# Remodelling an Antibody Fv Against an Acidic Helical Target

The target is an Hpt domain protein from Rhodobacterales. Domains of this family relay phosphoryl groups in bacterial signalling. The binder is an antibody Fv, made of a heavy and a light chain. Every structure and every effect on binding described here is computed by a prediction model, not measured in a laboratory.

Target sequence: MIDWARVRELQDEIGADDFGEIVEVFMEEVEAAIGALPDADKGSELEELMHLIKGCAWNLGFRELGKLCAAGEAAAEAGNGGSVDIDAVMQAFEAAQKVFTEGLQEQRVA

Starting binder: VH: EVQLVESGGGLVKPGGSLKLSCTASGFTDDDGRMSWVRQTPEKRLEWVAFIGPTGNNKYYPDTVKGRFTISRDNAENTLYLQMSSLKSEDTAIYYCAREDVEFQRYWGLGTTLTVSS VL: DIQMTQSPSSLSASLGGRVTITCKASQDISINLAWYQHKPGKGPRLLIHYIRIKIPGIPSRFSGSGSGRDYSFSISNLEPEDVATYYCLQERFYLSFGAGTKLELK

A model of the two together, with the target as the first chain:
């Protein structure tokens, strides 16, 4: 589920001219971090990647991805990084990205 | 409403010890990263300690490593900074800082440590 | 450690004017750049994070820009309450502050 109220707040905070650029930067940051997950150590590298994705996710309204990464960050910090389901994180991002992109297209048409 | 309240500052002689506390309230159940940051008399802000959400990961800059210990009690919503082997250059206002789930960072008003003979 | 080089160290400007403060990071910090206002007797106040996203309640006259290693912060239509010290902060690799910019009105 996308928190569209948060998306509208972000649009208002940045302005229409800059919104597309900042969304692209957040998406690139998440994509890079997700690409690094398979090779990350299960300690501090995983913790930092989870933290980074969490921040981007909350700003874009990707609530499910944000919750998964918050749990992953805590697990990695506690020494339980092996329990983090990386595939679930990747799937949550892909699902959110699709819904987000389609929702923005509908906003443009309206 | 979120609030961070530091306490425990005071006047200490060089080589002495002191423990600072910070009580957090008004945050959701997400335990955020917390830090201690100090403002020197020269008005520079310096990070001095970091602790992860569960209290297991702790990190310090070289200037305080081995002398300062950060810890947290999540049940009491309290952050601590145990300081030992204090030096005059540790004189500063010490701020507690905490992230929320939207990555906004909140700060207390600070507690003052003076290290002087 | 990441060094944040903030310029200038002090500014003096007129009411209603515009000022710009810059920070340069010693390595790429991507989007993890924040700007803070700090007044004596108060905790640091977060104004802008993620380079240009203003915190709710921060006036539109505050703005941020930049990318990679080079960042700018501007205040337009200066008001008396803007007298403060301003800091950039990188948050990609722990925390590193700029040295601060003291803003005063003429």
């Amino acid at each position: 589920m996308i928190d569209w109220a948060r998306v509208r707040e972000l649009q208002d905070e940045i302005g229409a001219d800059d919104f597309g650029e900042i969304v692209e930067v957040f998406m690139e940051e998440v994509e890079a971090a997700i690409g690094a997950l398979p090779d990350a150590d299960k300690g501090s590298e995983l913790e930092e990647l989870m933290h980074l994705i969490k921040g981007c996710a909350w700003n874009l309204g990707f609530r499910e991805l944000g919750k998964l990464c918050a749990a992953g960050e805590a697990a990695a910090e506690a020494g339980n990084g092996g329990s983090v389901d990386i595939d679930a994180v990747m799937q949550a991002f892909e699902a959110a990205q699709k819904v987000f992109t389609e929702g923005l297209q509908e906003q443009r048409v309206a | 409403e979120v609030q961070l309240v530091e306490s425990g500052g005071g006047l200490v002689k060089p080589g002495g010890s002191l423990k600072l506390s910070c009580t957090a309230s008004g945050f959701t159940d997400d335990d955020g990263r917390m830090s201690w940051v100090r403002q020197t008399p020269e008005k520079r802000l310096e990070w001095v300690a970091f602790i992860g959400p569960t209290g297991n990961n702790k990190y310090y800059p070289d200037t305080v490593k081995g002398r300062f210990t950060i810890s947290r009690d999540n049940a009491e919503n309290t952050l601590y900074l145990q300081m030992s082997s204090l030096k005059s250059e540790d004189t500063a206002i010490y701020y507690c800082a905490r992230e929320d789930v939207e990555f906004q960072r909140y700060w207390g008003l600070g507690t003052t440590l003076t290290v002087s003979s | 450690d990441i060094q944040m080089t903030q310029s200038p160290s002090s500014l003096s400007a007129s009411l209603g004017g515009r000022v710009t403060i810059t920070c340069k990071a010693s390595q790429d910090i991507s989007i993890n750049l924040a700007w803070y206002q700090h007044k004596p007797g108060k905790g640091p106040r977060l104004l802008i994070h993620y380079i240009r996203i203003k915190i709710p309640g921060i006036p539109s006259r505050f703005s941020g820009s930049g990318s990679g290693r080079d960042y700018s912060f501007s205040i337009s239509n200066l008001e008396p309450e803007d007298v403060a010290t301003y800091y950039c902060l990188q948050e990609r690799f722990y925390l590193s502050f700029g040295a601060g910019t003291k803003l005063e009105l003429k």

Residues are numbered sequentially along each chain, not by an antibody scheme.

The site lies mostly on helices and has two characters. Target residues Glu47, Glu48, Glu73 and Glu77 form an acidic region facing the heavy chain, with His51 and Trp58 nearby. The light chain faces a greasy patch of Leu10, Ile14, Ile22, Val25 and Phe26, bordered by the acids Asp12, Glu13, Asp18 and Glu29. In the starting binder, heavy Arg33 forms salt bridges in the acidic region, while light Ile31, Tyr50 and Ile53 cover the greasy patch.

## 1. Light R52A

Light Arg52, in CDR-L2, forms salt bridges with target Asp18 and Glu21. The mutation R52A replaces this long, charged side chain with a small nonpolar one.

The design is predicted to boost binding, so R52A joins the parent sequence. Ala52 now rests against target Ile22. The salt bridge between light Arg92 and target Glu29 also disappears from the model, yet the ranking improves. A small nonpolar residue probably suits Ile22 better than a charged one.

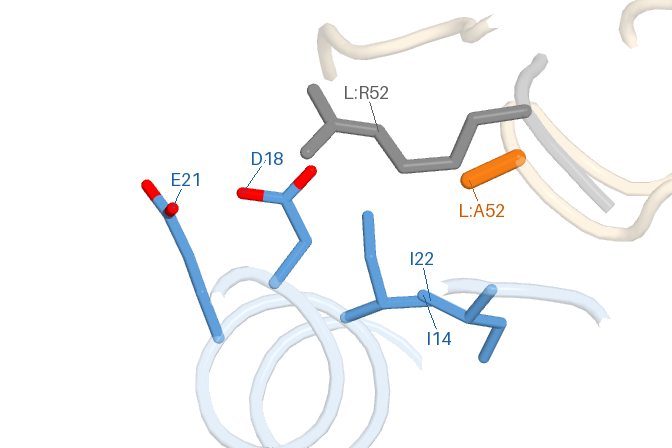
*Light R52A beside target Ile14, Asp18, Glu21 and Ile22; the old side chain is gray, the new one orange and the target's residues blue. These views use one predicted model apiece and draw its polar contacts as dashes; the text follows the consensus of the predictions, so the two can differ.*

## 2. Heavy T54E with light F93Y

Heavy Thr54, in CDR-H2, hydrogen-bonds to target Glu77 through both its backbone and its side chain. T54E puts an acid there. Light Phe93, in CDR-L3, has no steady target contact, and F93Y adds a hydroxyl to its ring.

Predicted affinity is about the same, and the parent sequence stays as it was. Glu54 keeps the backbone hydrogen bond and still lies against Glu77, but the side-chain bond is gone. Tyr93 remains without a steady contact. The surviving backbone bond may explain why so little changes.

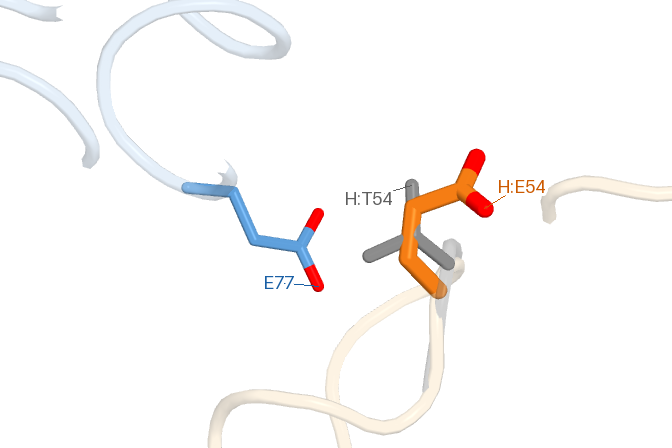
*Heavy T54E beside target Glu77.*

## 3. Heavy G52S, T54G and V101N with light K54R

Heavy Gly52, in CDR-H2, only grazes target Glu77, while Thr54 holds the same residue through backbone and side chain. Heavy Val101, in CDR-H3, lightly contacts Trp58. Light Lys54, in CDR-L2, bonds to the backbone of target Glu13 with its side chain and its own backbone. The mutations are G52S, T54G, V101N and K54R.

Predicted binding is stronger, and all four mutations are carried forward. Ser52 now hydrogen-bonds to Glu77, and Gly54 keeps its backbone bond there. Asn101 touches Trp58 as lightly as valine did. Light Arg54 reaches the backbone of Asp12 as well as Glu13. The added polar contacts are a likely reason, though the mutations came together and none can be credited alone.

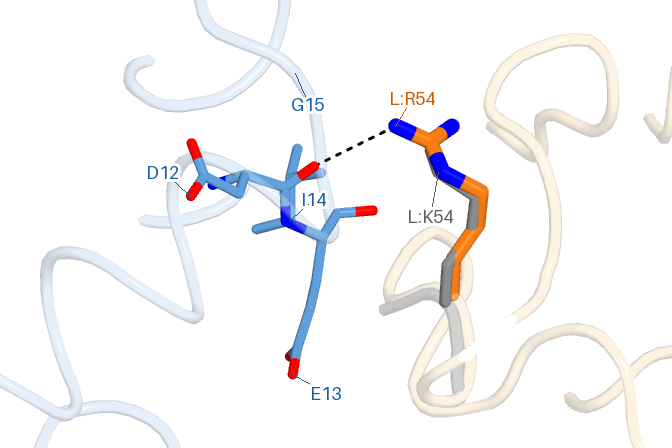
*Light K54R beside target Asp12, Glu13, Ile14 and Gly15.*

## 4. Heavy E102Y with light E91R

Heavy Glu102, in CDR-H3, lies against target Trp58. Light Glu91, in CDR-L3, has no steady target contact. E102Y brings in an aromatic ring, and E91R reverses a charge.

This design ranks better than the parent sequence, and both mutations are kept. Tyr102 covers target His51 and Leu52, while light Arg91 just reaches His51. Around them, heavy Arg33 exchanges its salt bridge with Glu73 for one with Glu47, light Asn32 gains a hydrogen bond to Glu29, and heavy Phe103 loses its contacts with His51 and Lys54. Removing two acids from a binder that faces an acidic target probably helps, but the two mutations are not separated.

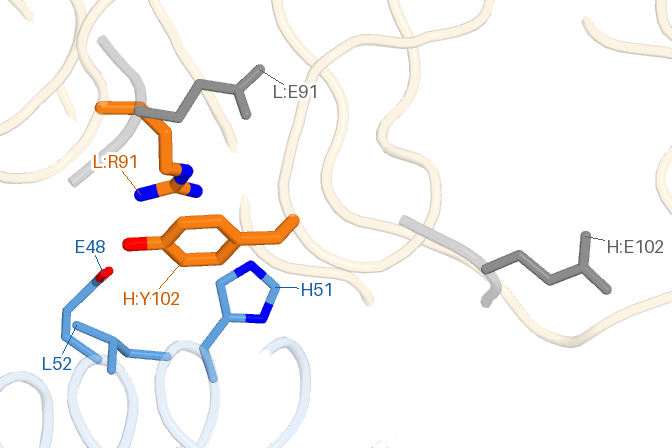
*Heavy E102Y and light E91R beside target Glu48, His51 and Leu52, with the old binder overlaid on the new pose.*

## 5. Heavy N57R with light R91Y

Heavy Asn57, in CDR-H2, hydrogen-bonds to target Glu47. Light Arg91 makes only its slight contact with His51. N57R offers a positive charge to the acid, and R91Y removes one.

Binding is predicted to diminish, so neither mutation is kept. Arg57 does form a salt bridge with Glu47, and it also lies against Ser44. However, heavy Arg33 loses its own bridge to Glu47 and turns to Glu73, Tyr102 leaves His51 and Leu52, and Tyr91 makes no steady contact. Perhaps the two arginines compete for one acid, so that the new charge displaces contacts instead of adding to them.

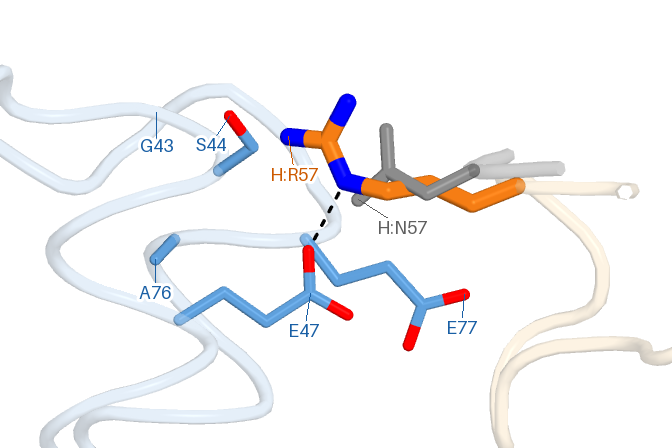
*Heavy N57R beside target Gly43, Ser44, Glu47, Ala76 and Glu77.*

## 6. Heavy E99Q with light I31R, N32R and R91K

Heavy Glu99, in CDR-H3, hydrogen-bonds to target His51. In CDR-L1, light Ile31 lies against Val25, Phe26 and Glu29, and Asn32 hydrogen-bonds to Glu29. Light Arg91 grazes His51. The mutations are E99Q, I31R, N32R and R91K.

Predicted affinity is far lower, and the parent sequence stands. The model does not place this binder reliably, so its new contacts cannot be read. One plausible cost is a charged arginine where isoleucine met greasy Val25 and Phe26, but four mutations changed at once.

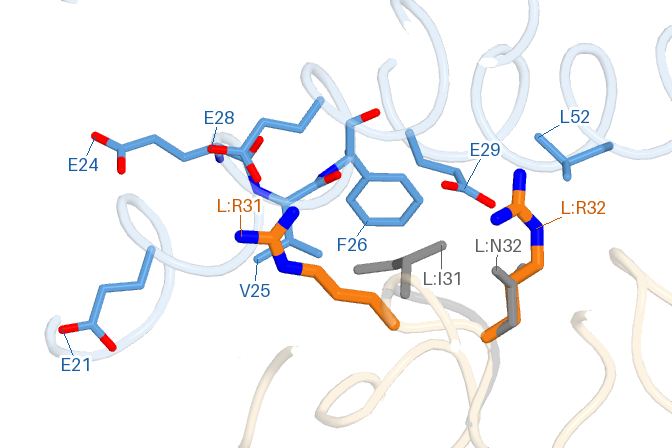
*Light I31R and N32R beside target residues including Val25, Phe26 and Glu29, with the variant overlaid on the parent pose.*

## 7. Heavy F50P

Heavy Phe50, in CDR-H2, lightly touches target Glu48. F50P, the only mutation here, swaps the aromatic ring for a compact proline.

The design ranks level with the parent sequence, which is left unchanged. Pro50 has no steady target contact, while heavy Arg33 adds a salt bridge with Glu73. As Phe50 contributed so little contact, its loss probably matters little.

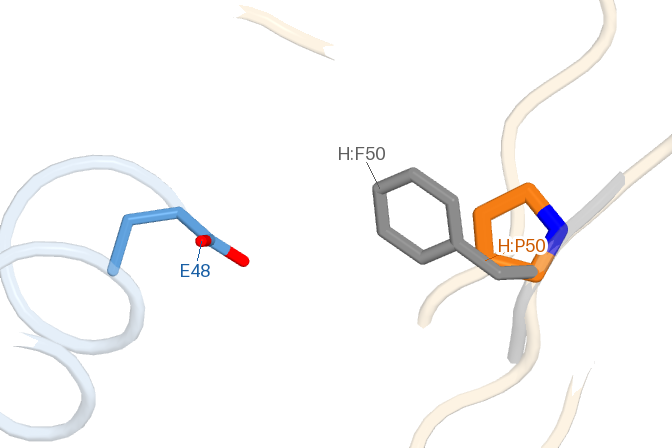
*Heavy F50P beside target Glu48.*

## 8. Heavy P53L, N56S and Y102W with light N32S

In CDR-H2, heavy Pro53 brushes target Glu47 and Glu77, and Asn56 holds Glu77 through a backbone hydrogen bond. Heavy Tyr102 covers His51 and Leu52, and light Asn32 bonds to Glu29. The mutations are P53L, N56S, Y102W and N32S.

Predicted binding is weaker, and none of the four is kept. Leu53 touches the target as lightly as proline did. Ser56 adds a side-chain hydrogen bond to Glu77, and Trp102 extends its contact to Glu48. Light Arg91 also gains a salt bridge with Glu48. Against this, Ser32 has no steady contact, heavy Ser52 no longer lies against Glu77, and light Ile53 leaves Asn59. The contacts don't settle which change is to blame.

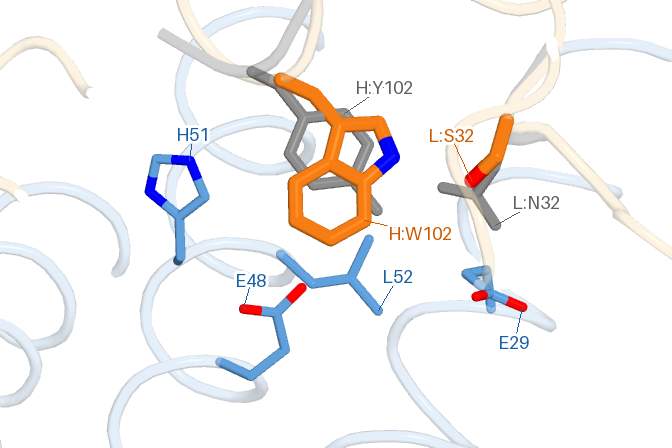
*Heavy Y102W and light N32S beside target Glu29, Glu48, His51 and Leu52.*

## 9. Heavy S52M, Y59V and Y102K with light R54M

Heavy Ser52 hydrogen-bonds to target Glu77. Heavy Tyr59, also in CDR-H2, lightly touches Ser44, Glu47 and Glu48. Heavy Tyr102 covers His51 and Leu52, and light Arg54 binds the backbone of Asp12 and Glu13. The mutations are S52M, Y59V, Y102K and R54M.

The design ranks far worse, and the parent sequence is retained. Met52 lies against Glu47, Glu48 and His51 but has no hydrogen bond to Glu77. Val59 and light Met54 have no steady contact, and Lys102 merely grazes Asn59. Heavy Arg33 also loses its bridge to Glu47. The nonpolar replacements for Ser52 and Arg54 probably cannot supply the lost polar contacts, though the share of each mutation is unknown.

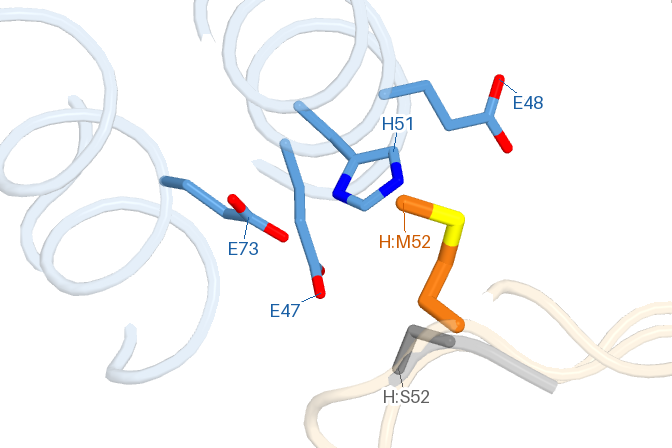
*Heavy S52M beside target Glu47, Glu48, His51 and Glu73, with the old binder overlaid on the new pose.*

## 10. Light I31F with I53Y

Light Ile31 lies against target Val25, Phe26 and Glu29. Light Ile53, in CDR-L2, sits among Leu10, Glu13, Ile14, Phe26 and Asn59. I31F and I53Y replace both with larger aromatic residues.

Binding is predicted to diminish greatly, and neither mutation is carried forward. Phe31 keeps the contacts of Ile31, but Tyr53 touches only Ile14 and Ile22. Light Ile51 and Ala52 lose their contact with Ile22, while Tyr50 gains a hydrogen bond to Asn59. Tyr53 may be too large or too polar for the space isoleucine fills, although I31F was never tested apart from it.

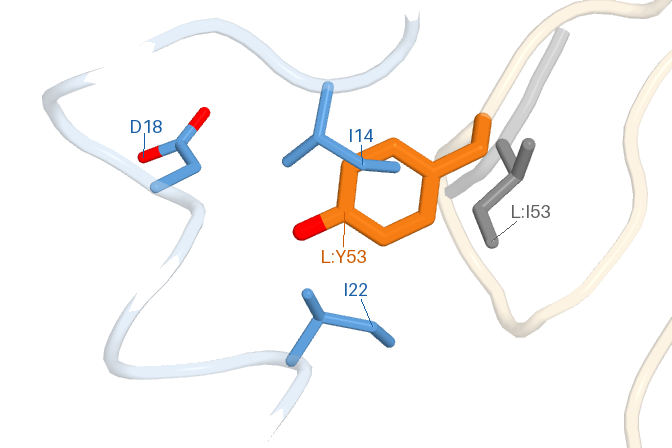
*Light I53Y beside target Ile14, Asp18 and Ile22, with the old binder overlaid on the new pose.*

## 11. Heavy N57H and N101R with light R54F and R92N

Heavy Asn57 hydrogen-bonds to target Glu47, and heavy Asn101 lies against Trp58. Light Arg54 holds the backbone of Asp12 and Glu13, and light Arg92, in CDR-L3, forms a salt bridge with Glu29. The mutations are N57H, N101R, R54F and R92N.

Predicted affinity drops sharply, and the parent sequence remains. His57 keeps the bond to Glu47, and Arg101 still meets Trp58. On the light chain, Phe54 only skims Ile22 and Asn92 only skims Glu48. Losing the polar contacts of two arginines is the likeliest cost, but the design cannot divide it between them.

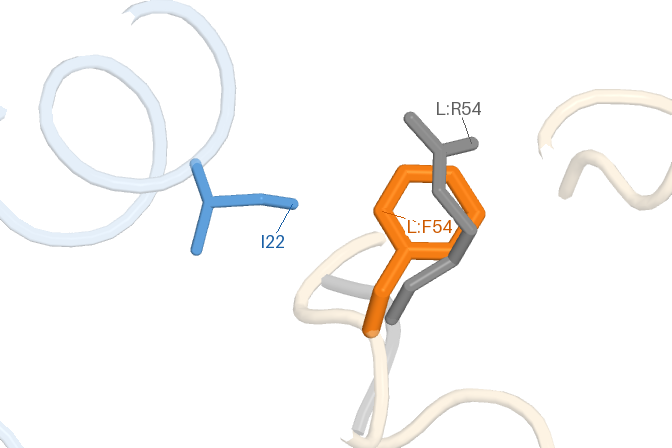
*Light R54F beside target Ile22, with the old binder overlaid on the new pose.*

## 12. Heavy S52T

Heavy Ser52 hydrogen-bonds to target Glu77 and lies against it. S52T, on its own here, adds one methyl group and retains the hydroxyl.

Predicted binding is essentially unchanged, and serine stays in the parent sequence. Thr52 keeps the hydrogen bond to Glu77, while its packing shifts to Glu47. The shared hydroxyl probably makes the two residues interchangeable.

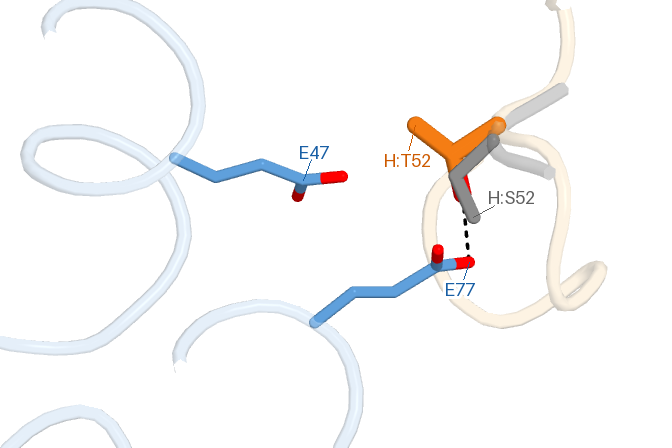
*Heavy S52T beside target Glu47 and Glu77.*

## 13. Heavy F50K, P53H and N101E with light A52W

Heavy Phe50 and Pro53 make only slight contacts with the acidic region, and Asn101 lies against target Trp58. Light Ala52 rests on Ile22. The mutations are F50K, P53H, N101E and A52W.

The design ranks about the same, so the parent sequence does not change. Lys50 has no steady contact, His53 meets Ala74, and Glu101 stays against Trp58. Light Trp52 spreads over Ile14, Ile22, Val25 and Phe26. Heavy Arg33 and light Arg91 gain salt bridges with Glu73 and Glu48, but light Asn32 loses its bond to Glu29 and Ile31 leaves Val25. Gains and losses seem to offset each other.

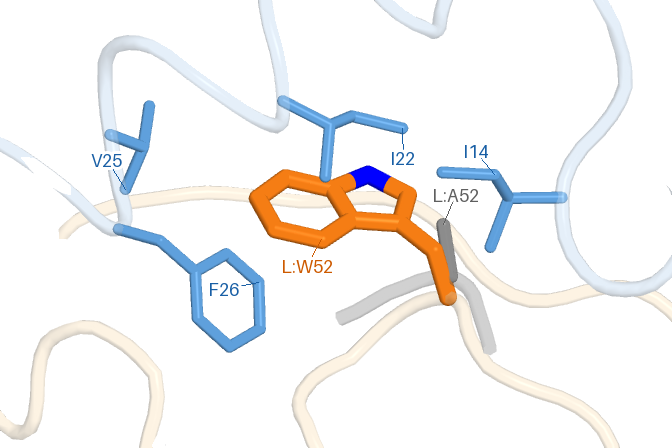
*Light A52W beside target Ile14, Ile22, Val25 and Phe26.*

## 14. Heavy S52T with Y102F

S52T returns, now with Y102F. Heavy Ser52 bonds to target Glu77, and Tyr102 covers His51 and Leu52. Phenylalanine keeps the ring but lacks the hydroxyl.

Predicted affinity barely moves, and neither mutation is adopted. Thr52 again keeps its bond to Glu77, and Phe102 covers the same two residues as tyrosine. The aromatic ring probably matters more here than its hydroxyl.

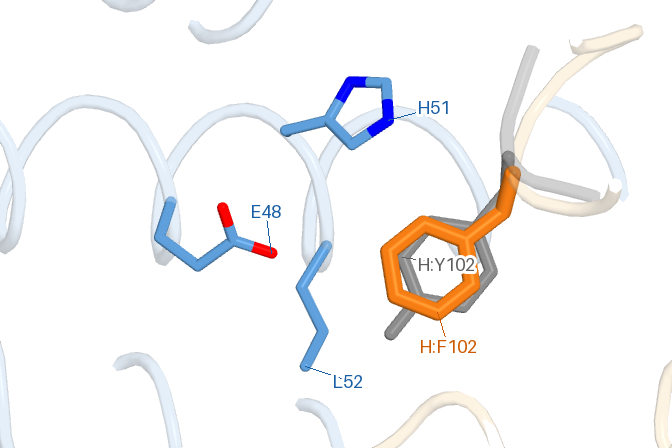
*Heavy Y102F beside target Glu48, His51 and Leu52.*

## 15. Heavy S52A, G55R and N57L with light A52P

Heavy Ser52 and Asn57 hydrogen-bond to target Glu77 and Glu47 respectively, and Gly55 bonds to Glu77 through its backbone. Light Ala52 rests on Ile22. The mutations are S52A, G55R, N57L and A52P.

This design ranks far worse, and all four mutations are dropped. Ala52 and Leu57 still lie against the acids but have no hydrogen bonds to them. Arg55 keeps its backbone bond, and light Pro52 contacts Ile14 and Ile22. Nearby, light Arg54 loses its bond to the backbone of Asp12. Nonpolar side chains facing glutamates are a probable cost, but A52P may contribute too.

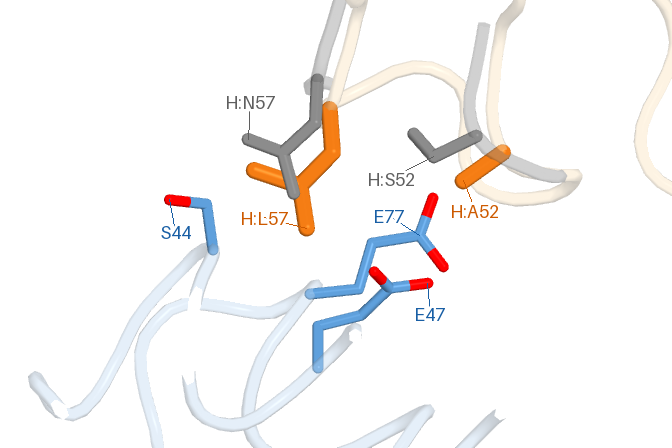
*Heavy S52A and N57L beside target Ser44, Glu47 and Glu77.*

## 16. Heavy G54E and N101D with light A52L and F93D

Heavy Gly54 bonds to target Glu77 through its backbone, and Asn101 lies against Trp58. Light Ala52 rests on Ile22, and Phe93 has no steady contact. The mutations are G54E, N101D, A52L and F93D.

Predicted binding is far weaker, and the parent sequence is kept. Glu54 retains its backbone bond, Asp101 still meets Trp58, and Leu52 touches Ile14, Asp18 and Ile22. Asp93 makes no steady contact. Heavy Arg33 loses its bridge to Glu47, and light Ile53 leaves Asn59. Three added acids probably repel an acidic target, although single acids at heavy 54 and 101 were tolerated in other designs.

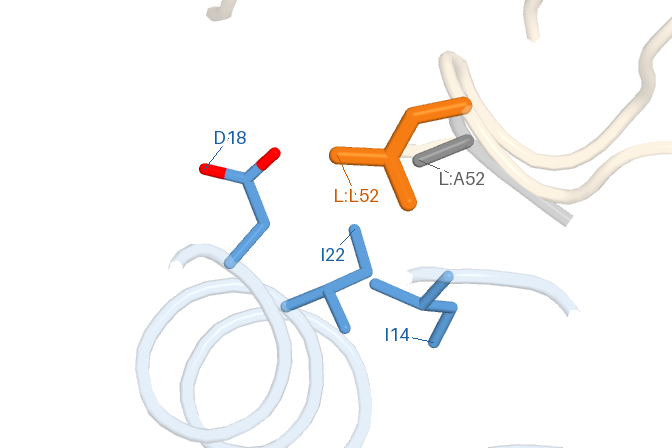
*Light A52L beside target Ile14, Asp18 and Ile22.*

## The final design

The best design overall is the one reached with heavy E102Y and light E91R. It also carries light R52A and K54R and heavy G52S, T54G and V101N, and it is predicted to bind far more strongly than the starting binder.

Final binder: VH: EVQLVESGGGLVKPGGSLKLSCTASGFTDDDGRMSWVRQTPEKRLEWVAFISPGGNNKYYPDTVKGRFTISRDNAENTLYLQMSSLKSEDTAIYYCAREDNYFQRYWGLGTTLTVSS VL: DIQMTQSPSSLSASLGGRVTITCKASQDISINLAWYQHKPGKGPRLLIHYIAIRIPGIPSRFSGSGSGRDYSFSISNLEPEDVATYYCLQRRFYLSFGAGTKLELK

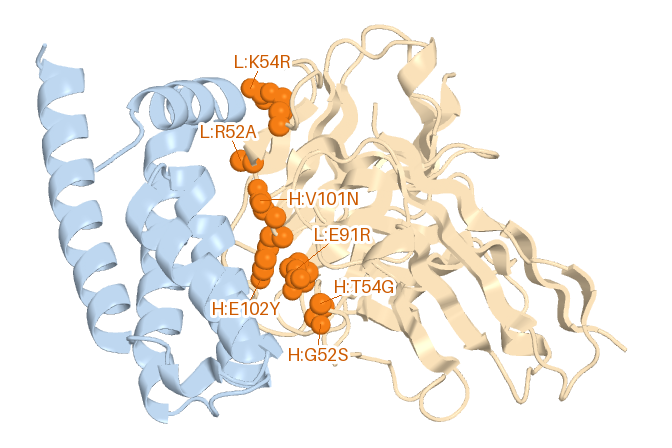
*The whole final complex, with the target pale blue, the binder pale orange and the side chains that differ from the start as orange spheres.*

## What this target wants from a binder

On the heavy chain, the predictions favor polar or positive groups facing the glutamates. Arg33, never mutated here, bridges Glu47 and Glu48. Position 52 favors a small hydroxyl residue, serine or threonine, to bond Glu77; methionine and alanine appear only in designs that rank far worse. Residues 54 to 56 hold Glu77 through their backbone, which side-chain changes leave in place. Asn57 suits Glu47, and no replacement tried there ranks well, though each had company. Position 102 favors an aromatic ring over His51 and Leu52. Position 101 meets Trp58 with many different side chains, so its identity seems less critical.

On the light chain, Ile31 and Ile53 suit the greasy patch, and the designs that change them rank far worse. Position 52 favors a nonpolar residue over arginine: alanine works, and tryptophan is tolerated. Arg54 holds the backbone of Asp12 and Glu13, and Arg92 bridges Glu29; designs that replace either fare badly, always alongside other mutations.

The predictions advise against piling up acids, putting charge into the greasy patch, or trading these polar contacts for nonpolar side chains. They also warn that a new salt bridge is no guarantee of gain if it disturbs an existing one.